# Side-chain swaps in a minibinder against BtrV

The target was BtrV, a putative anti-sigma factor antagonist from Bordetella bronchiseptica.

Target sequence: MKLTMDKIDGMLIACLQGVVNSANAEQLEAELAAQVDKGERRVVLDLGRLDYISSAGLRVVLLVAKQLRQVQGELVLCELKPHVREVFEISGFLSIFPVANSREAAAAAFKTALPR

Starting 93-residue minibinder: SEREREERIARRAARLAARLEAIRGAESPEERERFARAFVEELRSYPESERQAIADQVDDRRMESGREGGEPPGAHPYLALFAIVFFEDLLAQ

Predicted complex (target, then binder):
């Protein structure tokens, strides 16, 4: 699993690549949590290069989304492949947490305006 | 004991994996939905502290069999069944 990060216009863009499973899910959680601890509040998680996610990886995404919401931040998911999007739709996640079609669209998906 | 916990987790993962096969073999949308509800109800019956370990073994079994992502048309992805319970757990906290 590879996680790369870039900061654009007050948003943290985290691109997740490869395989997320029980062997690396804890590392993924720690890396994202560290960004929240540093004060990042508007996080975009790009899943377009994700090859596989297990139940452990799914739980990390849910946990990080809640952690951000608790500090008045937001997690926006983008580039969801159809089968991954279906998981979040069926679970009810998308009724509470926003998703965007692309990184470029993600700024509009945050429920509060980004400060300049 | 740790061995007893490991055996219990393995039995429960095997039962859930068998329920996924029942969903795969369902003969109607109604039967499929009934089997999906049975999966979710069984997972809910397990202690919250054990659910991820059980799910990890279900994931491993599916990878070993080559069945991940192989649900028939109209069936929920197996991850969605876990996500229903995990999202409920998240909201309850």
């Amino acid at each position: 699993m590879k996680l790369t990060m870039d900061k654009i216009d007050g948003m943290l863009i985290a691109c997740l690549q490869g395989v997320v499973n029980s062997a690396n899910a804890e590392q993924l959680e720690a890396e994202l949590a560290a960004q929240v601890d540093k004060g990042e509040r508007r996080v975009v998680l790009d899943l377009g290069r994700l090859d596989y996610i297990s139940s452990a990886g799914l739980r990390v995404v849910l946990l990080v989304a809640k952690q951000l919401r608790q500090v008045q931040g937001e997690l926006v998911l983008c580039e969801l492949k159809p089968h991954v999007r279906e998981v979040f739709e069926i679970s009810g996640f998308l009724s509470i947490f926003p998703v965007a079609n692309s990184r470029e669209a993600a700024a509009a998906a945050f429920k509060t305006a980004l400060p300049r | 004991s740790e061995r007893e916990r490991e055996e219990r987790i393995a039995r429960r993962a095997a039962r859930l994996a068998a329920r996924l096969e029942a969903i795969r073999g369902a003969e109607s949308p109604e039967e499929r939905e009934r089997f999906a509800r049975a999966f979710v109800e069984e997972l809910r019956s397990y202690p919250e502290s054990e659910r991820q370990a059980i799910a990890d073994q279900v994931d491993d079994r599916r990878m070993e069999s080559g069945r991940e992502g192989g649900e028939p048309p109209g069936a929920h992805p197996y991850l969605a069944l876990f996500a229903i319970v995990f999202f409920e757990d998240l909201l309850a906290q």

All structures and binding changes described here were computed, not measured.

The site was mostly helical. The binder's third helix met a polar patch around target Ser22, Ser54 and Ser55. Its fourth helix lay across a hydrophobic surface that included target Leu58, Leu62, Val87, Ile90, Phe93 and Ile96, bordered by Arg59 and Lys66. Each round applied two swaps to the reference, the best design so far, and compared the result with it.

## Round 1: A55I and I84E

With A55I and I84E, predicted binding was much weaker. Binder Ala55 had grazed target Ser55, and binder Ile84 had rested against target Ile90. The variant could not be placed reliably, so its contacts were unknown. A charge beside a hydrophobic residue may have been costly, as may the added bulk at position 55.

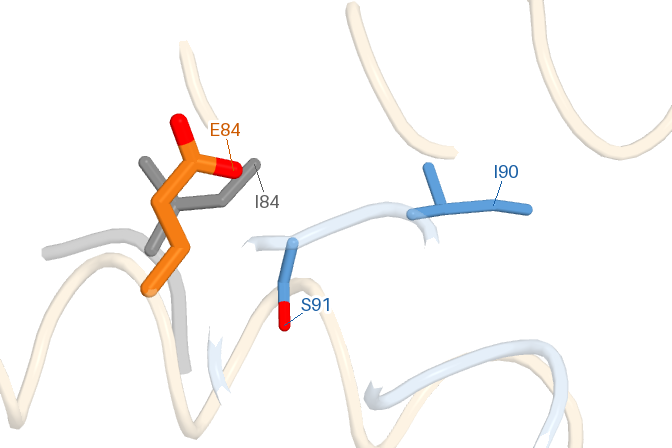
I84E near target Ile90 and Ser91, with the old side chain gray, the new one orange and target residues blue. Only one of the repeated predictions is pictured each time, with dashes for its possible hydrogen bonds; the description keeps to bonds found in a majority of the models.

## Round 2: I84L and F86W

I84L with F86W was predicted to impair binding. Binder position 84 exchanged target Ile90 for Ser91. Binder Phe86 had touched target Ser55 and Arg59, whereas tryptophan hydrogen-bonded to the Ser55 backbone and lay against Leu58, Arg59 and Leu62. Salt bridges to target Arg59 also appeared. Lost hydrophobic contacts, including binder Phe87 against target Phe97, perhaps outweighed these gains.

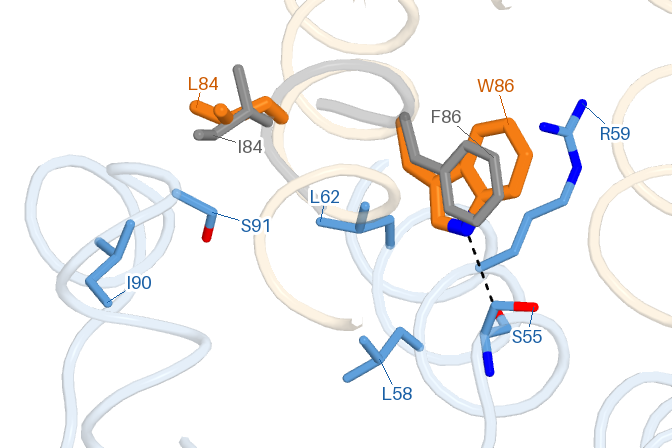
F86W and I84L with target Ser55, Leu58, Arg59, Leu62, Ile90 and Ser91.

## Round 3: D59V and H76L

The predicted effect of D59V and H76L was strongly negative. Binder Asp59 had hydrogen-bonded to the backbone and side chain of target Ser55, while binder His76 had touched target Ile90. No dependable arrangement emerged. Valine's side chain cannot form hydrogen bonds, a plausible reason for the loss.

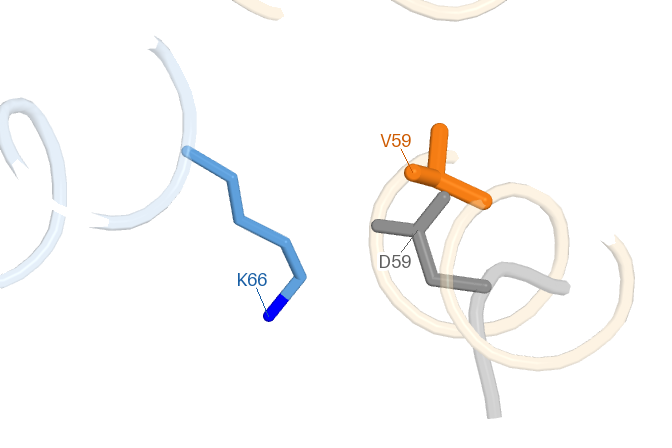
D59V with target Lys66, the old binder laid onto the new pose.

## Round 4: H76W and F87R

The modelled interaction got weaker with H76W and F87R. Binder Trp76 touched target Ile90, as histidine had. Binder Arg87 gave up phenylalanine's contacts with target Ser91, Phe93 and Phe97, but hydrogen-bonded to Ser95 and the Gly92 backbone. The contacts did not reveal which swap was responsible.

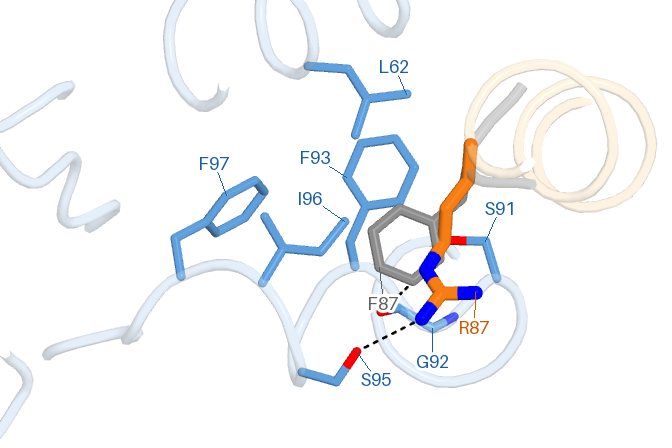
F87R among target Gly92, Phe93, Ser95, Ile96 and Phe97.

## Round 5: A80W and F87L

A80W with F87L was computed to be highly unfavorable. Binder Ala80 had sat against target Val87 and Ile90. Tryptophan instead reached target Leu47, Ile53, Leu58, Val84 and Phe88, and the binder shifted. Binder Leu87 kept target Phe93 and Ile96 and added Leu62, but lost Ser91, Gly92 and Phe97. The bulky indole may have pushed the helix out of its seat.

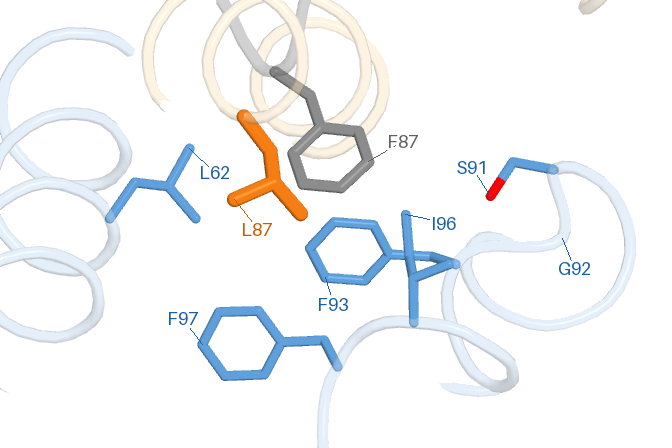
F87L among target Leu62, Phe93, Ile96 and Phe97.

## Round 6: Y78F and L79F

Predicted binding was far weaker after Y78F and L79F. Binder Tyr78 had hydrogen-bonded to target Tyr52, and binder Leu79 had nestled against target Ile53, Ser54, Ser55 and Val87. The new complex was too uncertain to interpret. Either the missing hydroxyl or crowding by a rigid ring could have contributed.

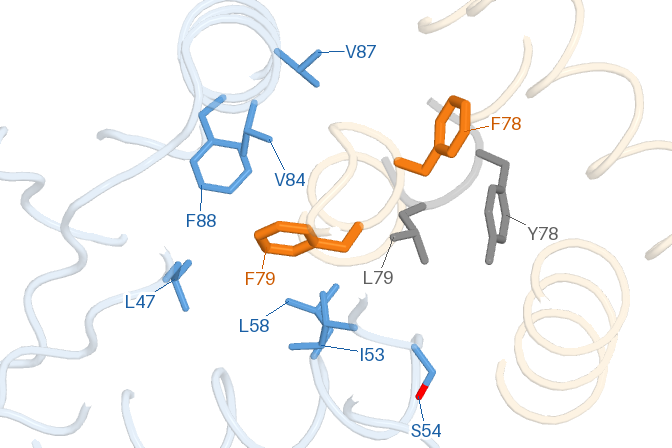
L79F and Y78F with target Ile53, Ser54, Leu58, Val87 and Phe88.

## Round 7: A55Y and I84H

A55Y and I84H were predicted to impair binding severely. As in round 1, enlarging binder Ala55 beside target Ser55 while putting a polar group beside target Ile90 left no trustworthy placement. The repeat suggested tight space at the first position, a hydrophobic preference at the second, or both.

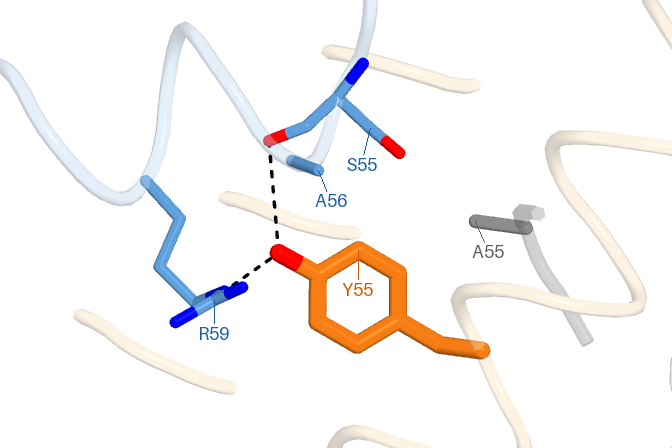
A55Y beside target Ser55, Ala56 and Arg59.

## Round 8: Q52E and F87H

Q52E and F87H had a large negative predicted effect. Binder Gln52 had hydrogen-bonded to target Ser55 and touched Ala56 and Arg59, while binder Phe87 had covered the patch around target Phe93. The variant's position was unresolved. Glutamate lacks glutamine's hydrogen-bond donor and histidine is less hydrophobic than phenylalanine, and either might have mattered. The starting design remained the reference.

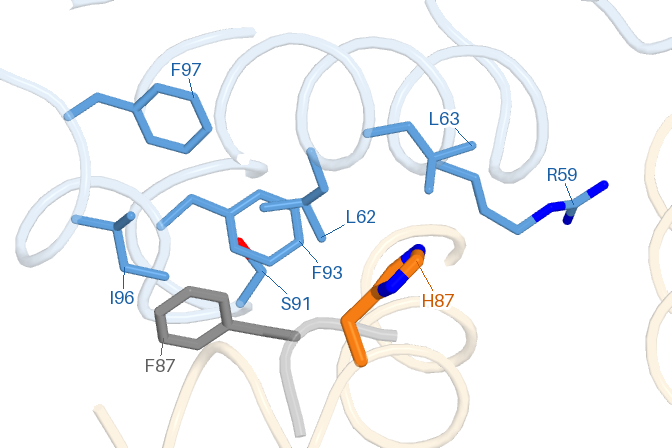
F87H with target Leu62, Ser91, Phe93, Ile96 and Phe97.

## Round 9: D59E and F87R

The modelled interaction got stronger with D59E and F87R, and both were carried forward. Binder Glu59 preserved aspartate's hydrogen bonds to target Ser55. Binder Arg87 again bonded to target Gly92 and Ser95, this time retaining contact with Phe93. Elsewhere, binder Gly74 gained backbone hydrogen bonds with target Asp51 and Ile53.

Since round 4 also contained F87R, D59E was evidently a better partner for it than H76W. Glutamate's extra reach may have let the binder settle differently, though neither swap was tested alone.

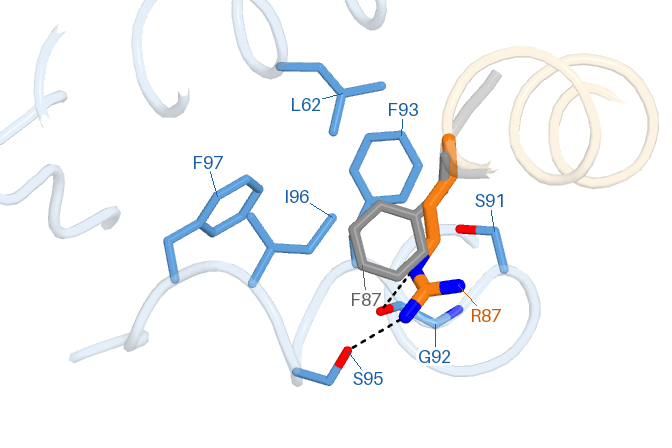
F87R with target Ser91, Gly92, Phe93, Ser95 and Ile96.

## Round 10: L79Q and F86Y

L79Q with F86Y was computed to be favorable, and this design became the reference. Binder Gln79 kept leucine's contacts with target Ser54, Ser55, Leu58 and Val87, and added a hydrogen bond to the Ile53 backbone. Binder Tyr86 touched target Ser55 and Arg59, where the previous reference's phenylalanine reached only Ser55. Glutamine probably suited this spot by filling similar space while satisfying a backbone polar group, but tyrosine could have shared the credit.

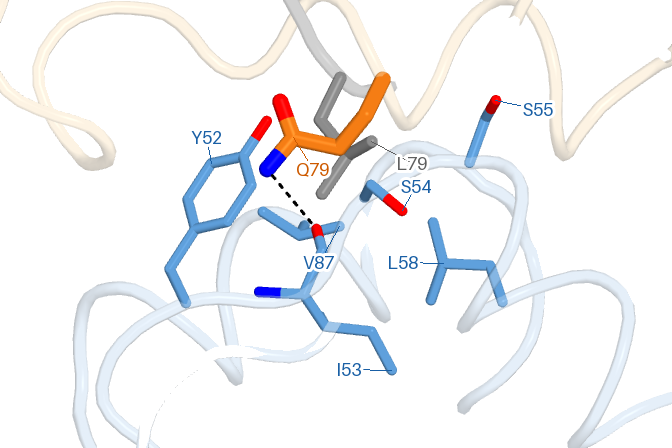
L79Q with target Tyr52, Ile53, Ser54, Ser55, Leu58 and Val87.

## Round 11: Y78D and Q79Y

Y78D and Q79Y made predicted binding much weaker. Binder Tyr78 had only brushed target Tyr52 in the reference, and aspartate found no lasting partner. Binder Tyr79 touched target Tyr52 but lost glutamine's backbone bond and its other contacts. Together with round 6, this suggested that an aromatic ring fitted poorly at position 79.

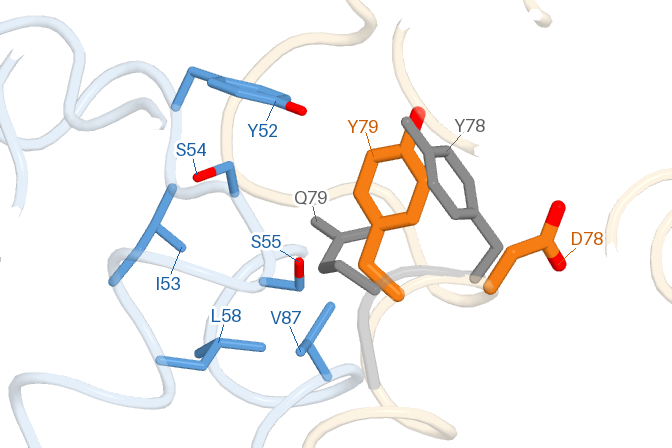
Q79Y and Y78D with target Tyr52, Ile53, Ser55, Leu58 and Val87.

## Round 12: Y78I and Q79L

Y78I with Q79L was computed to be very unfavorable. Binder Ile78 made no persistent contact. Binder Leu79 still touched target Ile53, Ser54, Ser55 and Val87, but without the hydrogen bond. The binder shifted, and its Ala80 lost target Val87 and Ser91. This was consistent with a preference for glutamine, although every swap of binder Tyr78 had also accompanied a large loss.

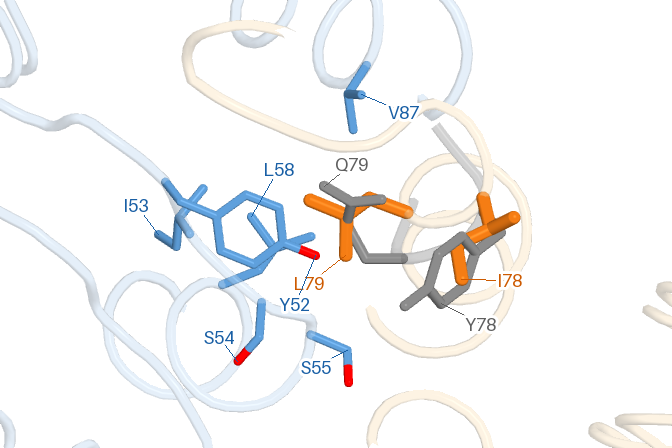
Q79L and Y78I with target Tyr52, Ile53, Ser54, Ser55 and Val87.

## Round 13: E59N and D60H

For E59N and D60H, the predicted effect was sharply negative. Binder Asn59 only skimmed target Tyr52, Ser54 and Ser55, without glutamate's hydrogen bonds. Binder His60 lost aspartate's faint contact with target Ser22. As in round 3, the loss accompanied removal of the carboxylate at position 59, suggesting that this group served as an anchor.

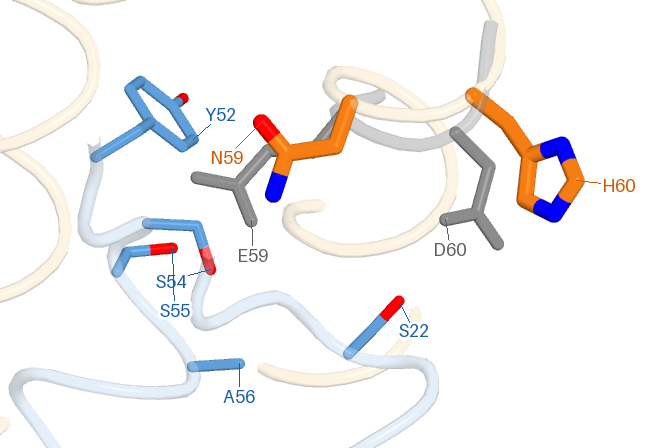
E59N and D60H with target Ser22, Tyr52, Ser54, Ser55 and Ala56.

## Round 14: P73M and L90Y

P73M and L90Y were predicted to improve binding, and both entered the reference. Binder position 73, in a loop, had no stable target contact before or after. Binder Leu90 had touched target Leu62 and Leu63, whereas tyrosine spanned Leu62, Ala65, Lys66, Arg69 and Ile96. Its ring can cover hydrophobic surface and the carbon stems of basic residues while its hydroxyl tolerates water. That made it the likelier contributor, although a loop effect was not excluded.

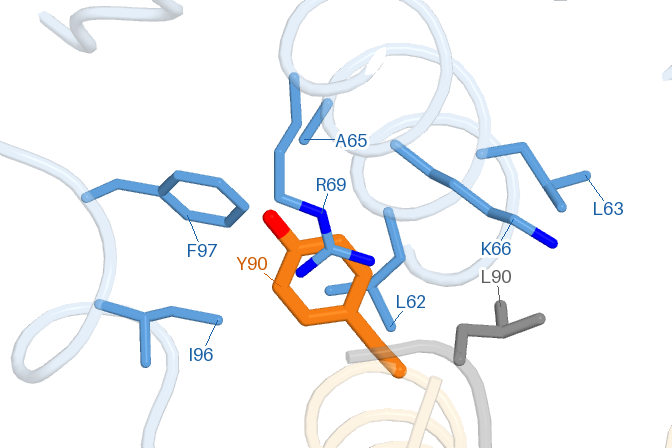
L90Y with target Leu62, Leu63, Ala65, Lys66, Arg69 and Ile96.

## Round 15: D56Y and R87N

With D56Y and R87N, the modelled interaction got far weaker. Binder Asp56 had touched target Ser22, and binder Arg87 had bonded to target Gly92 and Ser95 while lying against Phe93 and Ile96. No reliable complex was obtained. Asparagine was probably too short to do arginine's job, and tyrosine may have crowded target Ser22.

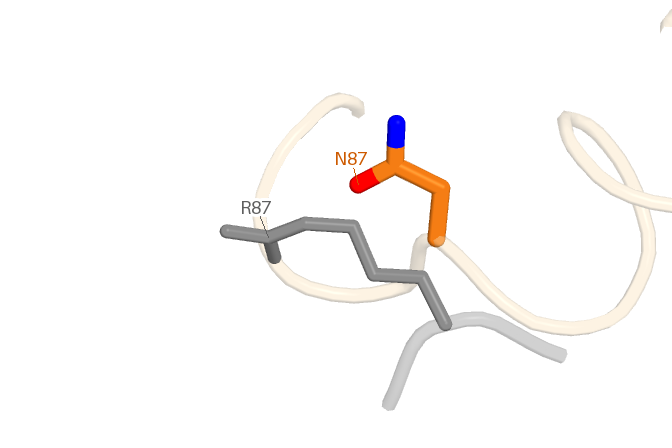
R87N, with the old binder laid onto the new pose.

## The final design

The best design came from round 14 and carried D59E, P73M, L79Q, F86Y, F87R and L90Y. Its predicted binding was much stronger than the starting design's, and its interface was modelled with confidence.

Final sequence: SEREREERIARRAARLAARLEAIRGAESPEERERFARAFVEELRSYPESERQAIADQVEDRRMESGREGGEPMGAHPYQALFAIVYREDYLAQ

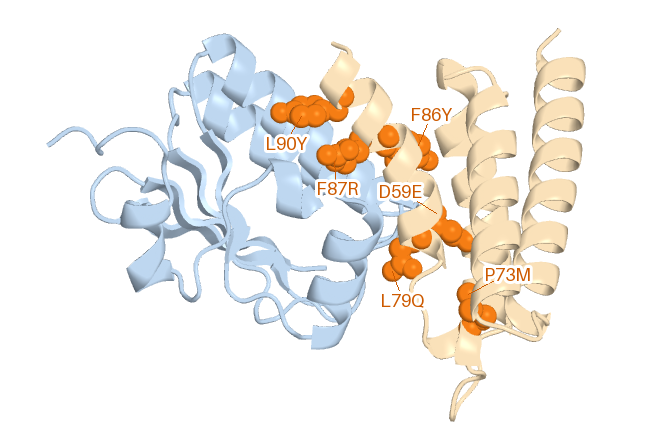
The whole final complex, with the target pale blue, the binder pale orange and side chains changed from the start as orange spheres.

## What BtrV wants from a binder

Because swaps came in pairs, these preferences were inferred. At the polar patch, the predictions favored side chains that hydrogen-bonded to the target's backbone: a carboxylate at binder position 59 for target Ser55, and glutamine at binder position 79 for target Ile53. Binder Gln52 also bonded to target Ser55.

Along the fourth helix, they favored keeping binder Ala80 small and Ile84 hydrophobic, near target Val87, Ile90 and Ser91. Farther along, they favored large side chains with polar tips: binder Tyr86 against target Arg59, binder Arg87 reaching over target Phe93 and Ile96 to Gly92 and Ser95, and binder Tyr90 across target Leu62 and Lys66.

The predictions argued against bulk at binder positions 55 and 80, aromatic rings at 79, polar groups at 84, shorter replacements at 87, and removing Tyr78 or the carboxylate at 59.